A nanobody against a CinA C-terminal domain-containing protein

A lone histidine stands out in the site we are looking at, an aromatic, polar ring among mostly aliphatic side chains. It begins a beta strand flanked by helices in our target, a CinA C-terminal domain-containing protein.

Here is the target: MLDVPAALIAQMGSVSEEVAGAMATGALGSSNAHVAVSTTGIAGPTGAVPGKPVGTVCFGWANADTVHTERLVFSGDRRAVREQTVIHALQGLLRFIN

And here is the starting binder, a nanobody: QVQLQESGGGLVQAGGSLRLSCAVSGSFDGILIMDWYRQAPGKQRELVASLTSSGSTKYADSVKGRFTITRDNAKNTVYLQMNSLKPEDTAVYYCHAVLLFAGGALLLLSYWGQGTQVTVSS

Backbone model:
């Protein structure tokens, strides 16, 4: 998929900063892109697990040199979570371009 | 495999005009931003003009009123109309795009073109 190790997913869960970082790094390695952003989250209305409520989104931002990750919990329904996710992902991406 | 191809650069006298084009080719699910940046020798790359998918624009103060960014969605092409050119506009101009890939995971990928030289003689 994006060369994310199955063991990492099993260990940290698919909604995790570790998986998001691996996804962003994998997307760069398999493309000619300059910066990559990945997101993995629980937009709802269901899908919460212990410690990760609905609205939880993990981000990975990667360029050739660095990887940055973040976990946020957004409020609102599925649409609001998805919109906030795209806005936040894009804002972070713009900090990584020169 | 995405490619951004700039064209329209060249040598022009001060006060003149140029129109830059940037065509996006390849496989993607959407274009979120198309931008023009420029880099003069010994300087950092700077944003010149930006155009979002919603039609919002932003311009560097140094080019406001002289440069206009537009887009042809059918051709996935962005244009930079550059009027009243000054020697300080001399730089390599780069097309930049943020593309959306909506597979299982949501991916936003940033791409640069190769650059096109603009030289404004006094």
């Amino acid at each position: 998929m994006l060369d994310v190790p199955a063991a990492l997913i099993a260990q940290m869960g698919s909604v995790s900063e570790e998986v998001a970082g691996a996804m962003a790094t994998g997307a760069l390695g398999s493309s000619n892109a300059h910066v990559a952003v990945s997101t993995t989250g629980i937009a709802g209305p269901t899908g919460a697990v212990p410690g990760k409520p609905v609205g939880t989104v993990c981000f990975g931002w990667a360029n050739a040199d660095t990887v940055h990750t973040e976990r946020l919990v957004f409020s609102g329904d599925r649409r609001a979570v998805r919109e906030q996710t795209v806005i936040h992902a894009l804002q972070g991406l713009l900090r990584f371009i020169n | 495999q995405v490619q951004l191809q700039e064209s329209g650069g060249g040598l022009v006298q001060a006060g003149g005009s140029l129109r830059l084009s940037c065509a996006v080719s390849g496989s993607f699910d959407g274009i979120l931003i198309m931008d023009w940046y420029r880099q003069a020798p010994g300087k950092q790359r700077e944003l010149v003009a930006s155009l979002t998918s919603s039609g919002s624009t932003k311009y560097a103060d140094s080019v406001k009123g002289r440069f206009t960014i537009t887009r042809d969605n059918a051709k996935n092409t962005v244009y930079l109309q550059m009027n009243s050119l000054k020697p300080e506009d001399t730089a390599v101009y780069y097309c930049h795009a943020v593309l959306l890939f909506a597979g299982g995971a949501l991916l936003l990928l940033s791409y640069w073109g190769q650059g096109t030289q603009v030289t404004v003689s006094s």

Every structure and every effect on binding here is a computational judgment, not a measurement. Numbering is sequential along each chain, with no antibody scheme.

The binder's CDR3 loop lies along the target strand from His34 to Thr39, joined to it by backbone hydrogen bonds. Each step edits the best binder so far, which I call the current lead.

We begin with tyrosine in place of both Leu32 in CDR1 and His96 in CDR3. Leu32 has no lasting contact, while His96 rests against target Ile97. The predicted effect on the binder's hold: much tighter. This becomes the current lead. Tyr32 reaches target Val86, Tyr96 keeps target Ile97, and binder Trp112 gains a hydrogen bond to target His34. The rings probably cover more of the nonpolar helix, though we cannot divide the credit.

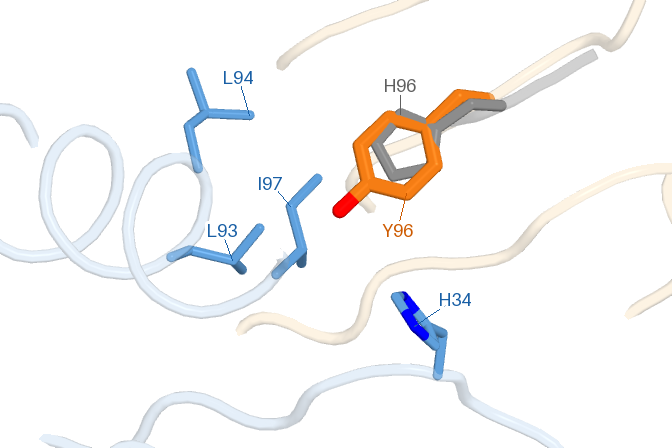
Tyrosine in place of His96, with the old side chain gray, the new one orange, and target His34, Leu93, Leu94 and Ile97 blue. Each close-up shows one of several predicted models, with close polar atoms joined by dashes; a bond that most other predictions lack is treated as absent in the text.

Next come isoleucine in place of Leu107 and proline in place of Ser110. Leu107 touches target Ala27 and Ser38; Ser110 hydrogen-bonds to the backbone of target His34 and Val35 and touches Leu93. Once these edits are made, the predicted interaction is badly undermined, and the binder cannot be placed reliably. Proline lacks an amide hydrogen, so it plausibly breaks the strand pairing.

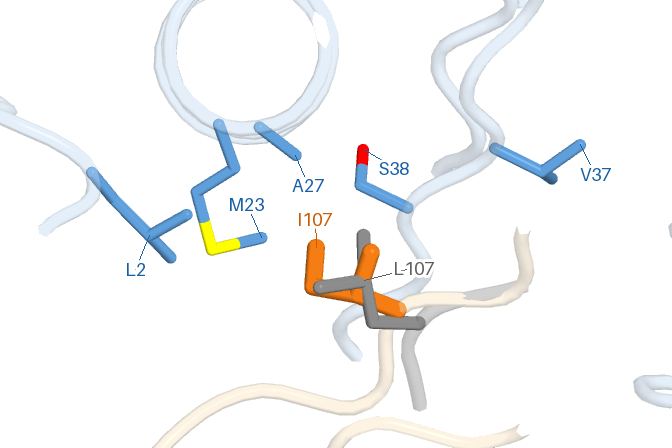
Isoleucine in place of Leu107, near target Leu2, Met23, Ala27 and Ser38.

Now take phenylalanine in place of Val98, which touches target Leu90 and Leu93, and isoleucine in place of Leu108, which pairs with target Val37 and touches Leu90. Predicted binding places this variant below the current lead. Phe98 adds target Leu94 and Ile97, and Ile108 adds target Leu93, so the contacts alone do not explain the loss.

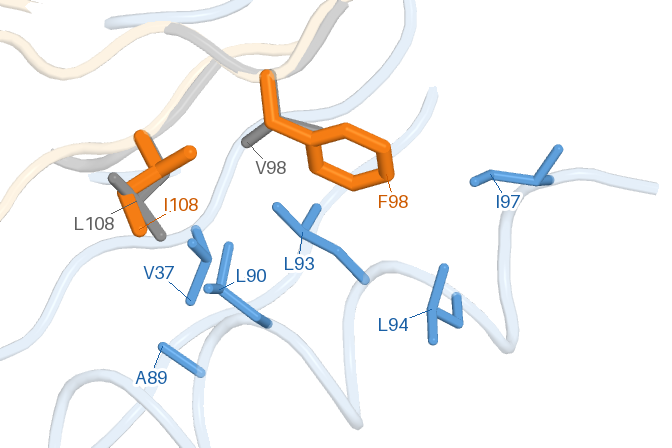
Isoleucine in place of Leu108 and phenylalanine in place of Val98, by target Val37, Leu90, Leu93 and Ile97.

The next step puts phenylalanine in place of Leu108 and glutamine in place of Ser110, where the binder pairs with target Val37, His34 and Val35. In this model, the binder appears much worse at binding. The pairing survives and Phe108 reaches target Val86 and Ala89, but serine's side-chain bond to target Val35 is gone, as is binder Trp112's bond to target His34. The larger side chains may crowd this seam.

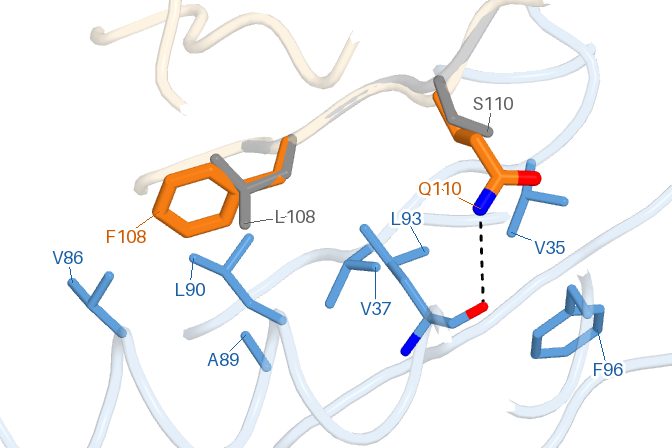
Phenylalanine in place of Leu108 and glutamine in place of Ser110, by target Val35, Val37, Val86 and Leu90.

Consider phenylalanine in place of both Ile33, which touches target Leu90, and Tyr111, which lies against target Asn32 and Ala33. Following these edits, the modelled complex is about equally stable, and the current lead stays. Phe33 shifts to target Leu94, while Phe111 keeps both neighbours, suggesting that the tyrosine hydroxyl matters little.

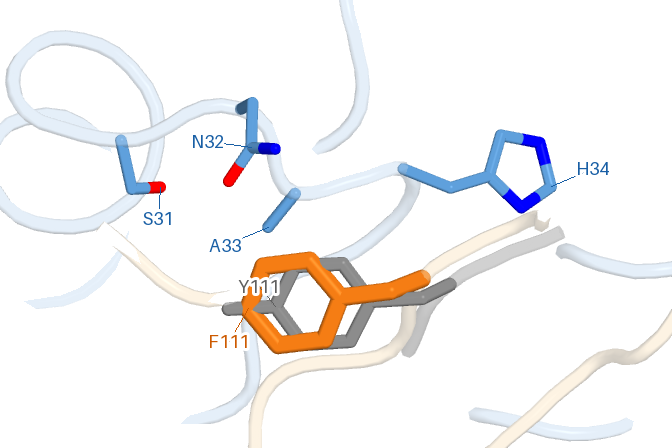
Phenylalanine in place of Tyr111, beside target Ser31, Asn32, Ala33 and His34.

Then we have glutamate in place of Tyr32, which touches target Val86, and arginine in place of Tyr111, against target Asn32 and Ala33. These edits leave the predicted hold looser. Glu32 meets target Leu90 instead, and Arg111 loses target Ala33. Charged, flexible side chains probably cover these uncharged surfaces less well than rings do.

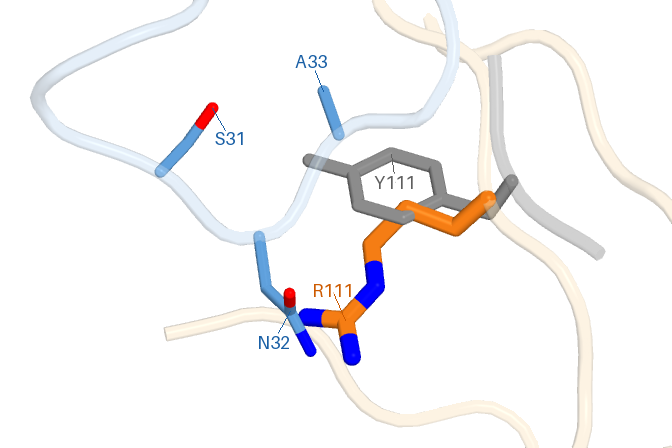
Arginine in place of Tyr111, beside target Ser31, Asn32 and Ala33.

Now the change is proline in place of Leu106 and methionine in place of Leu107. Leu106 pairs with target Thr39 and touches Val86; Leu107 meets target Ala27 and Ser38. The computed effect on the hold: tighter. Both edits are carried forward. Pro106 has no lasting contact, but Met107 adds target Leu2 and Met23, and the binder's framework gains contacts with target Asn98. Methionine may fit this hollow well, or proline may stiffen the loop usefully.

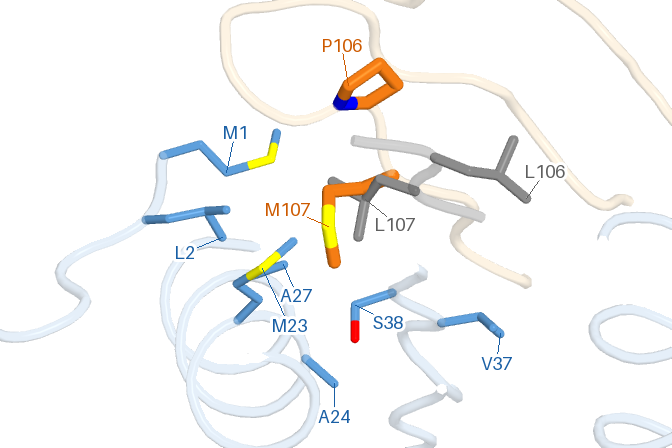
Methionine in place of Leu107 and proline in place of Leu106, near target Leu2, Met23, Ala27 and Ser38.

From there, we take methionine in place of Ile33, which touches target Leu90, and histidine in place of Ser110, bonded to target His34 and Val35. Once they are made, the computed interaction is severely weakened. No dependable arrangement of the complex emerges. Possibly a ring cannot fit where the small serine tucks against the strand.

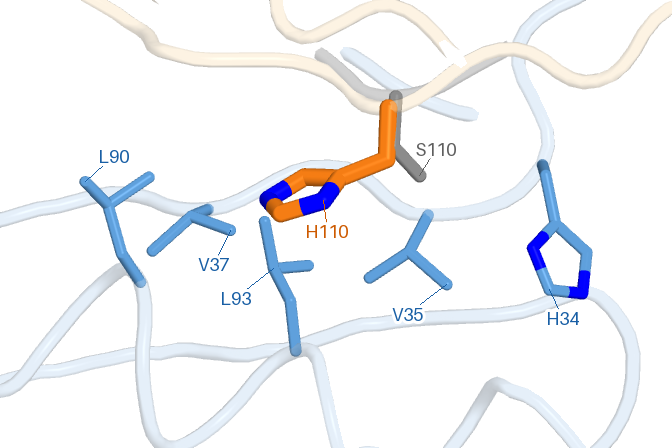
Histidine in place of Ser110, laid onto the earlier design's pose, by target His34, Val35 and Leu93.

Next are lysine in place of Tyr96, which rests on target Ile97, and asparagine in place of Ser110, the partner of target His34 and Val35. The prediction puts this pair far below the current lead, with the binder's position uncertain. A charge beside a nonpolar helix could be costly, and so could losing serine's hydroxyl.

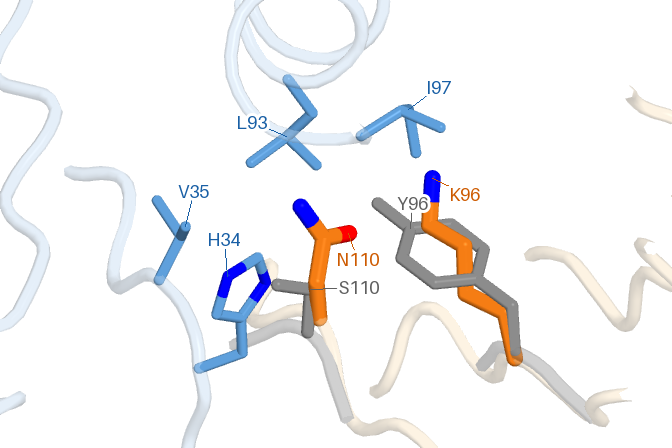
Asparagine in place of Ser110 and lysine in place of Tyr96, laid onto the earlier pose, by target His34, Val35, Leu93 and Ile97.

Take alanine in place of Leu108, paired with target Val37, and aspartate in place of Leu109, which covers target Ala33 and Ala36. In this model, the binder looks far poorer at binding and finds no convincing placement. The likely reason is that both edits strip nonpolar bulk from the strand, while one also adds a charge.

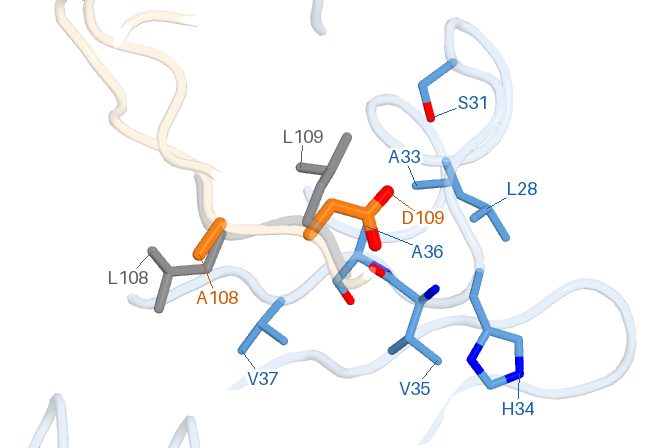
Alanine in place of Leu108 and aspartate in place of Leu109, laid onto the earlier pose, by target Ala33, Ala36 and Val37.

Now methionine goes in place of both Ile33 and Tyr96, which touch target Leu90 and Ile97 respectively. Following these edits, the predicted complex is much less stable. Both contacts persist, and Met33 adds target Leu94, but the framework loses contacts with target Ile97 and Asn98. Tyrosine's ring may help seat that edge of the interface.

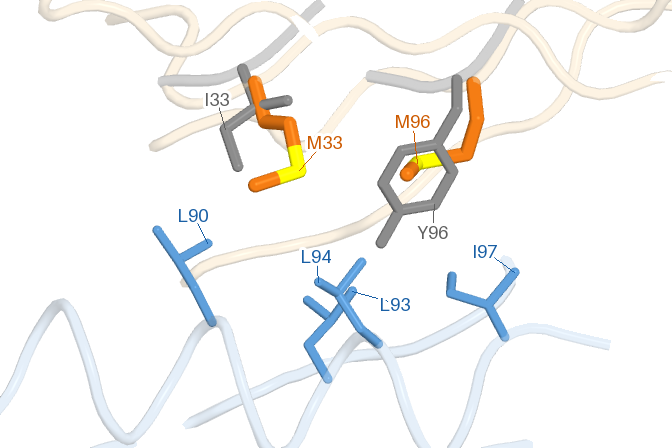
Methionine in place of Ile33 and of Tyr96, along target Leu90, Leu93, Leu94 and Ile97.

We turn to threonine in place of Val98, which rests against target Leu90 and Leu93, and glutamate in place of Leu108, the backbone partner of target Val37. These edits leave the predicted hold far looser, and it is unclear where the binder would sit. A hydroxyl and a negative charge would probably have to shed water here, with no polar partner among those target side chains to repay the cost.

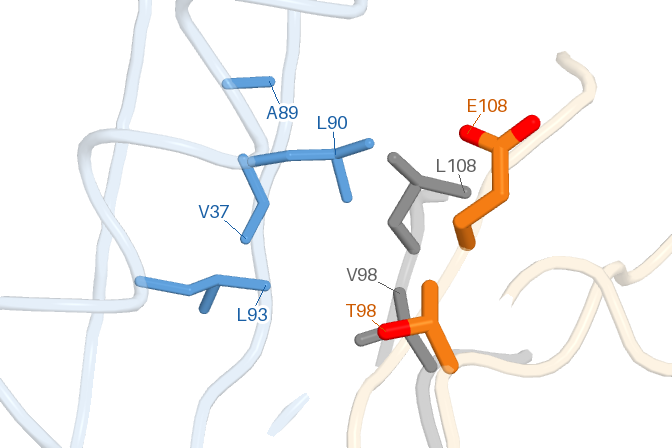
Glutamate in place of Leu108 and threonine in place of Val98, laid onto the earlier pose, by target Val37, Ala89, Leu90 and Leu93.

This step restores two starting residues: histidine in place of Tyr96, against target Ile97, and leucine in place of Met107, among target Leu2, Met23, Ala27 and Ser38. The expected effect on the hold: much looser. His96 keeps its neighbour, but Leu107 loses target Met23, the framework lets go of target Asn98, and binder Ser110 loses its side-chain bond. That fits a role for Tyr96, without isolating it.

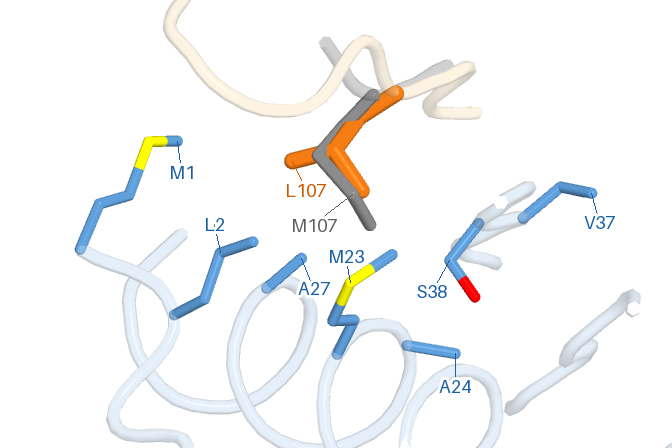
Leucine in place of Met107, near target Leu2, Met23, Ala27 and Ser38.

Our next change is isoleucine in place of Met107, in the hollow by target Met23 and Ala27, and methionine in place of Leu108, which in the current lead only pairs with the backbone of target Val37. Once these are made, the predicted interaction is strengthened. This becomes the current lead. Ile107 gives up target Met23, while Met108 keeps the pairing and nestles against target Val37, Val86, Ala89 and Leu90. Its unbranched chain may fill the space between strand and helix. The result also points to proline as the problem when Ile107 came with Pro110.

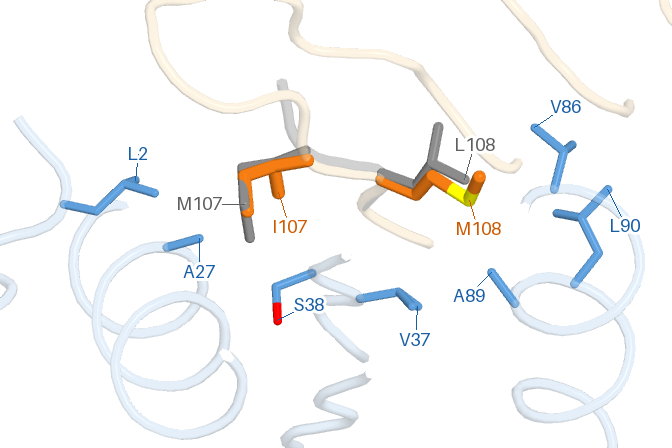
Isoleucine in place of Met107 and methionine in place of Leu108, by target Ala27, Val37, Val86, Ala89 and Leu90.

Consider leucine in place of Pro106, which only grazes target Thr39, and valine in place of Leu109, over target Ala33 and Ala36. Modelled binding places this pair below the current lead. Leu106 regains the backbone bond to target Thr39 and touches Val86, which binder Met108 loses. Val109 keeps both alanines, but being shorter, it may cover them less snugly.

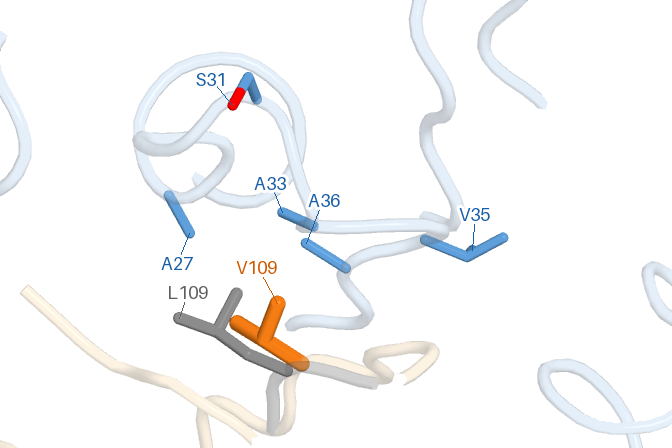
Valine in place of Leu109, near target Ala27, Ala33 and Ala36.

Then come isoleucine in place of Pro106, beside target Thr39, and leucine in place of Met108, among target Val37, Val86, Ala89 and Leu90. In this model, the binder appears far worse at binding than the current lead. Ile106 bonds to target Thr39, but Leu108 misses target Val86 and Ala89, and binder Ile107 loses target Ala27. The recovered bond apparently cannot make up for poorer packing or a more flexible loop.

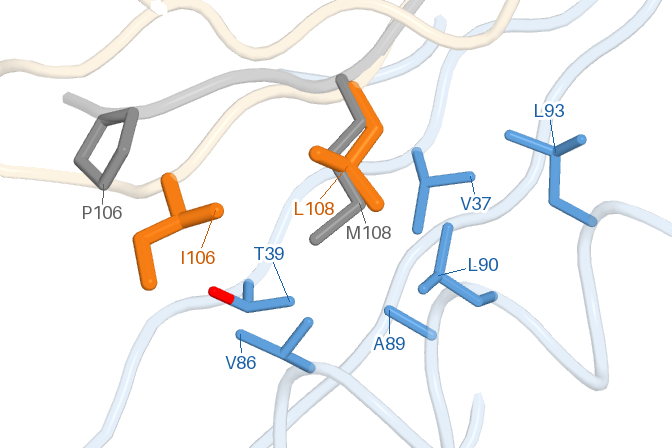
Leucine in place of Met108 and isoleucine in place of Pro106, by target Val37, Thr39, Val86 and Ala89.

The best design overall carries Tyr32, Tyr96, Pro106, Ile107 and Met108. It is predicted to bind far better than the start, with a confidently modelled interface.

Here is its sequence: QVQLQESGGGLVQAGGSLRLSCAVSGSFDGIYIMDWYRQAPGKQRELVASLTSSGSTKYADSVKGRFTITRDNAKNTVYLQMNSLKPEDTAVYYCYAVLLFAGGAPIMLSYWGQGTQVTVSS

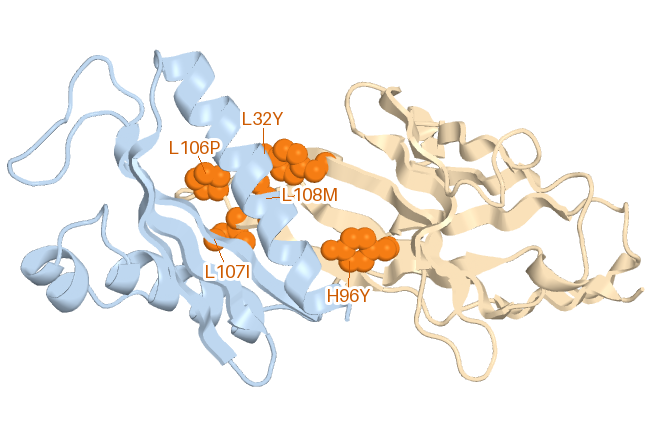
The whole final complex, target pale blue and binder pale orange, with side chains that differ from the start as orange spheres.

So what does this target want? The predictions favor a CDR3 that pairs with the target strand through binder positions 108 and 110. They favor nonpolar side chains along it: isoleucine at 107 together with methionine at 108, and leucine at 109. Position 110 appears to need serine, since every replacement fares much worse, though each comes with another edit. Proline seems to suit 106 even without the bond to target Thr39.

Around that core, the predictions favor tyrosines at binder positions 32 and 96 and valine at 98 against the target helix, with an aromatic ring at 111. Judging from paired edits, they argue against charges on these surfaces, proline within the paired strand, and added bulk at 98 or 110, even when it brings new contacts.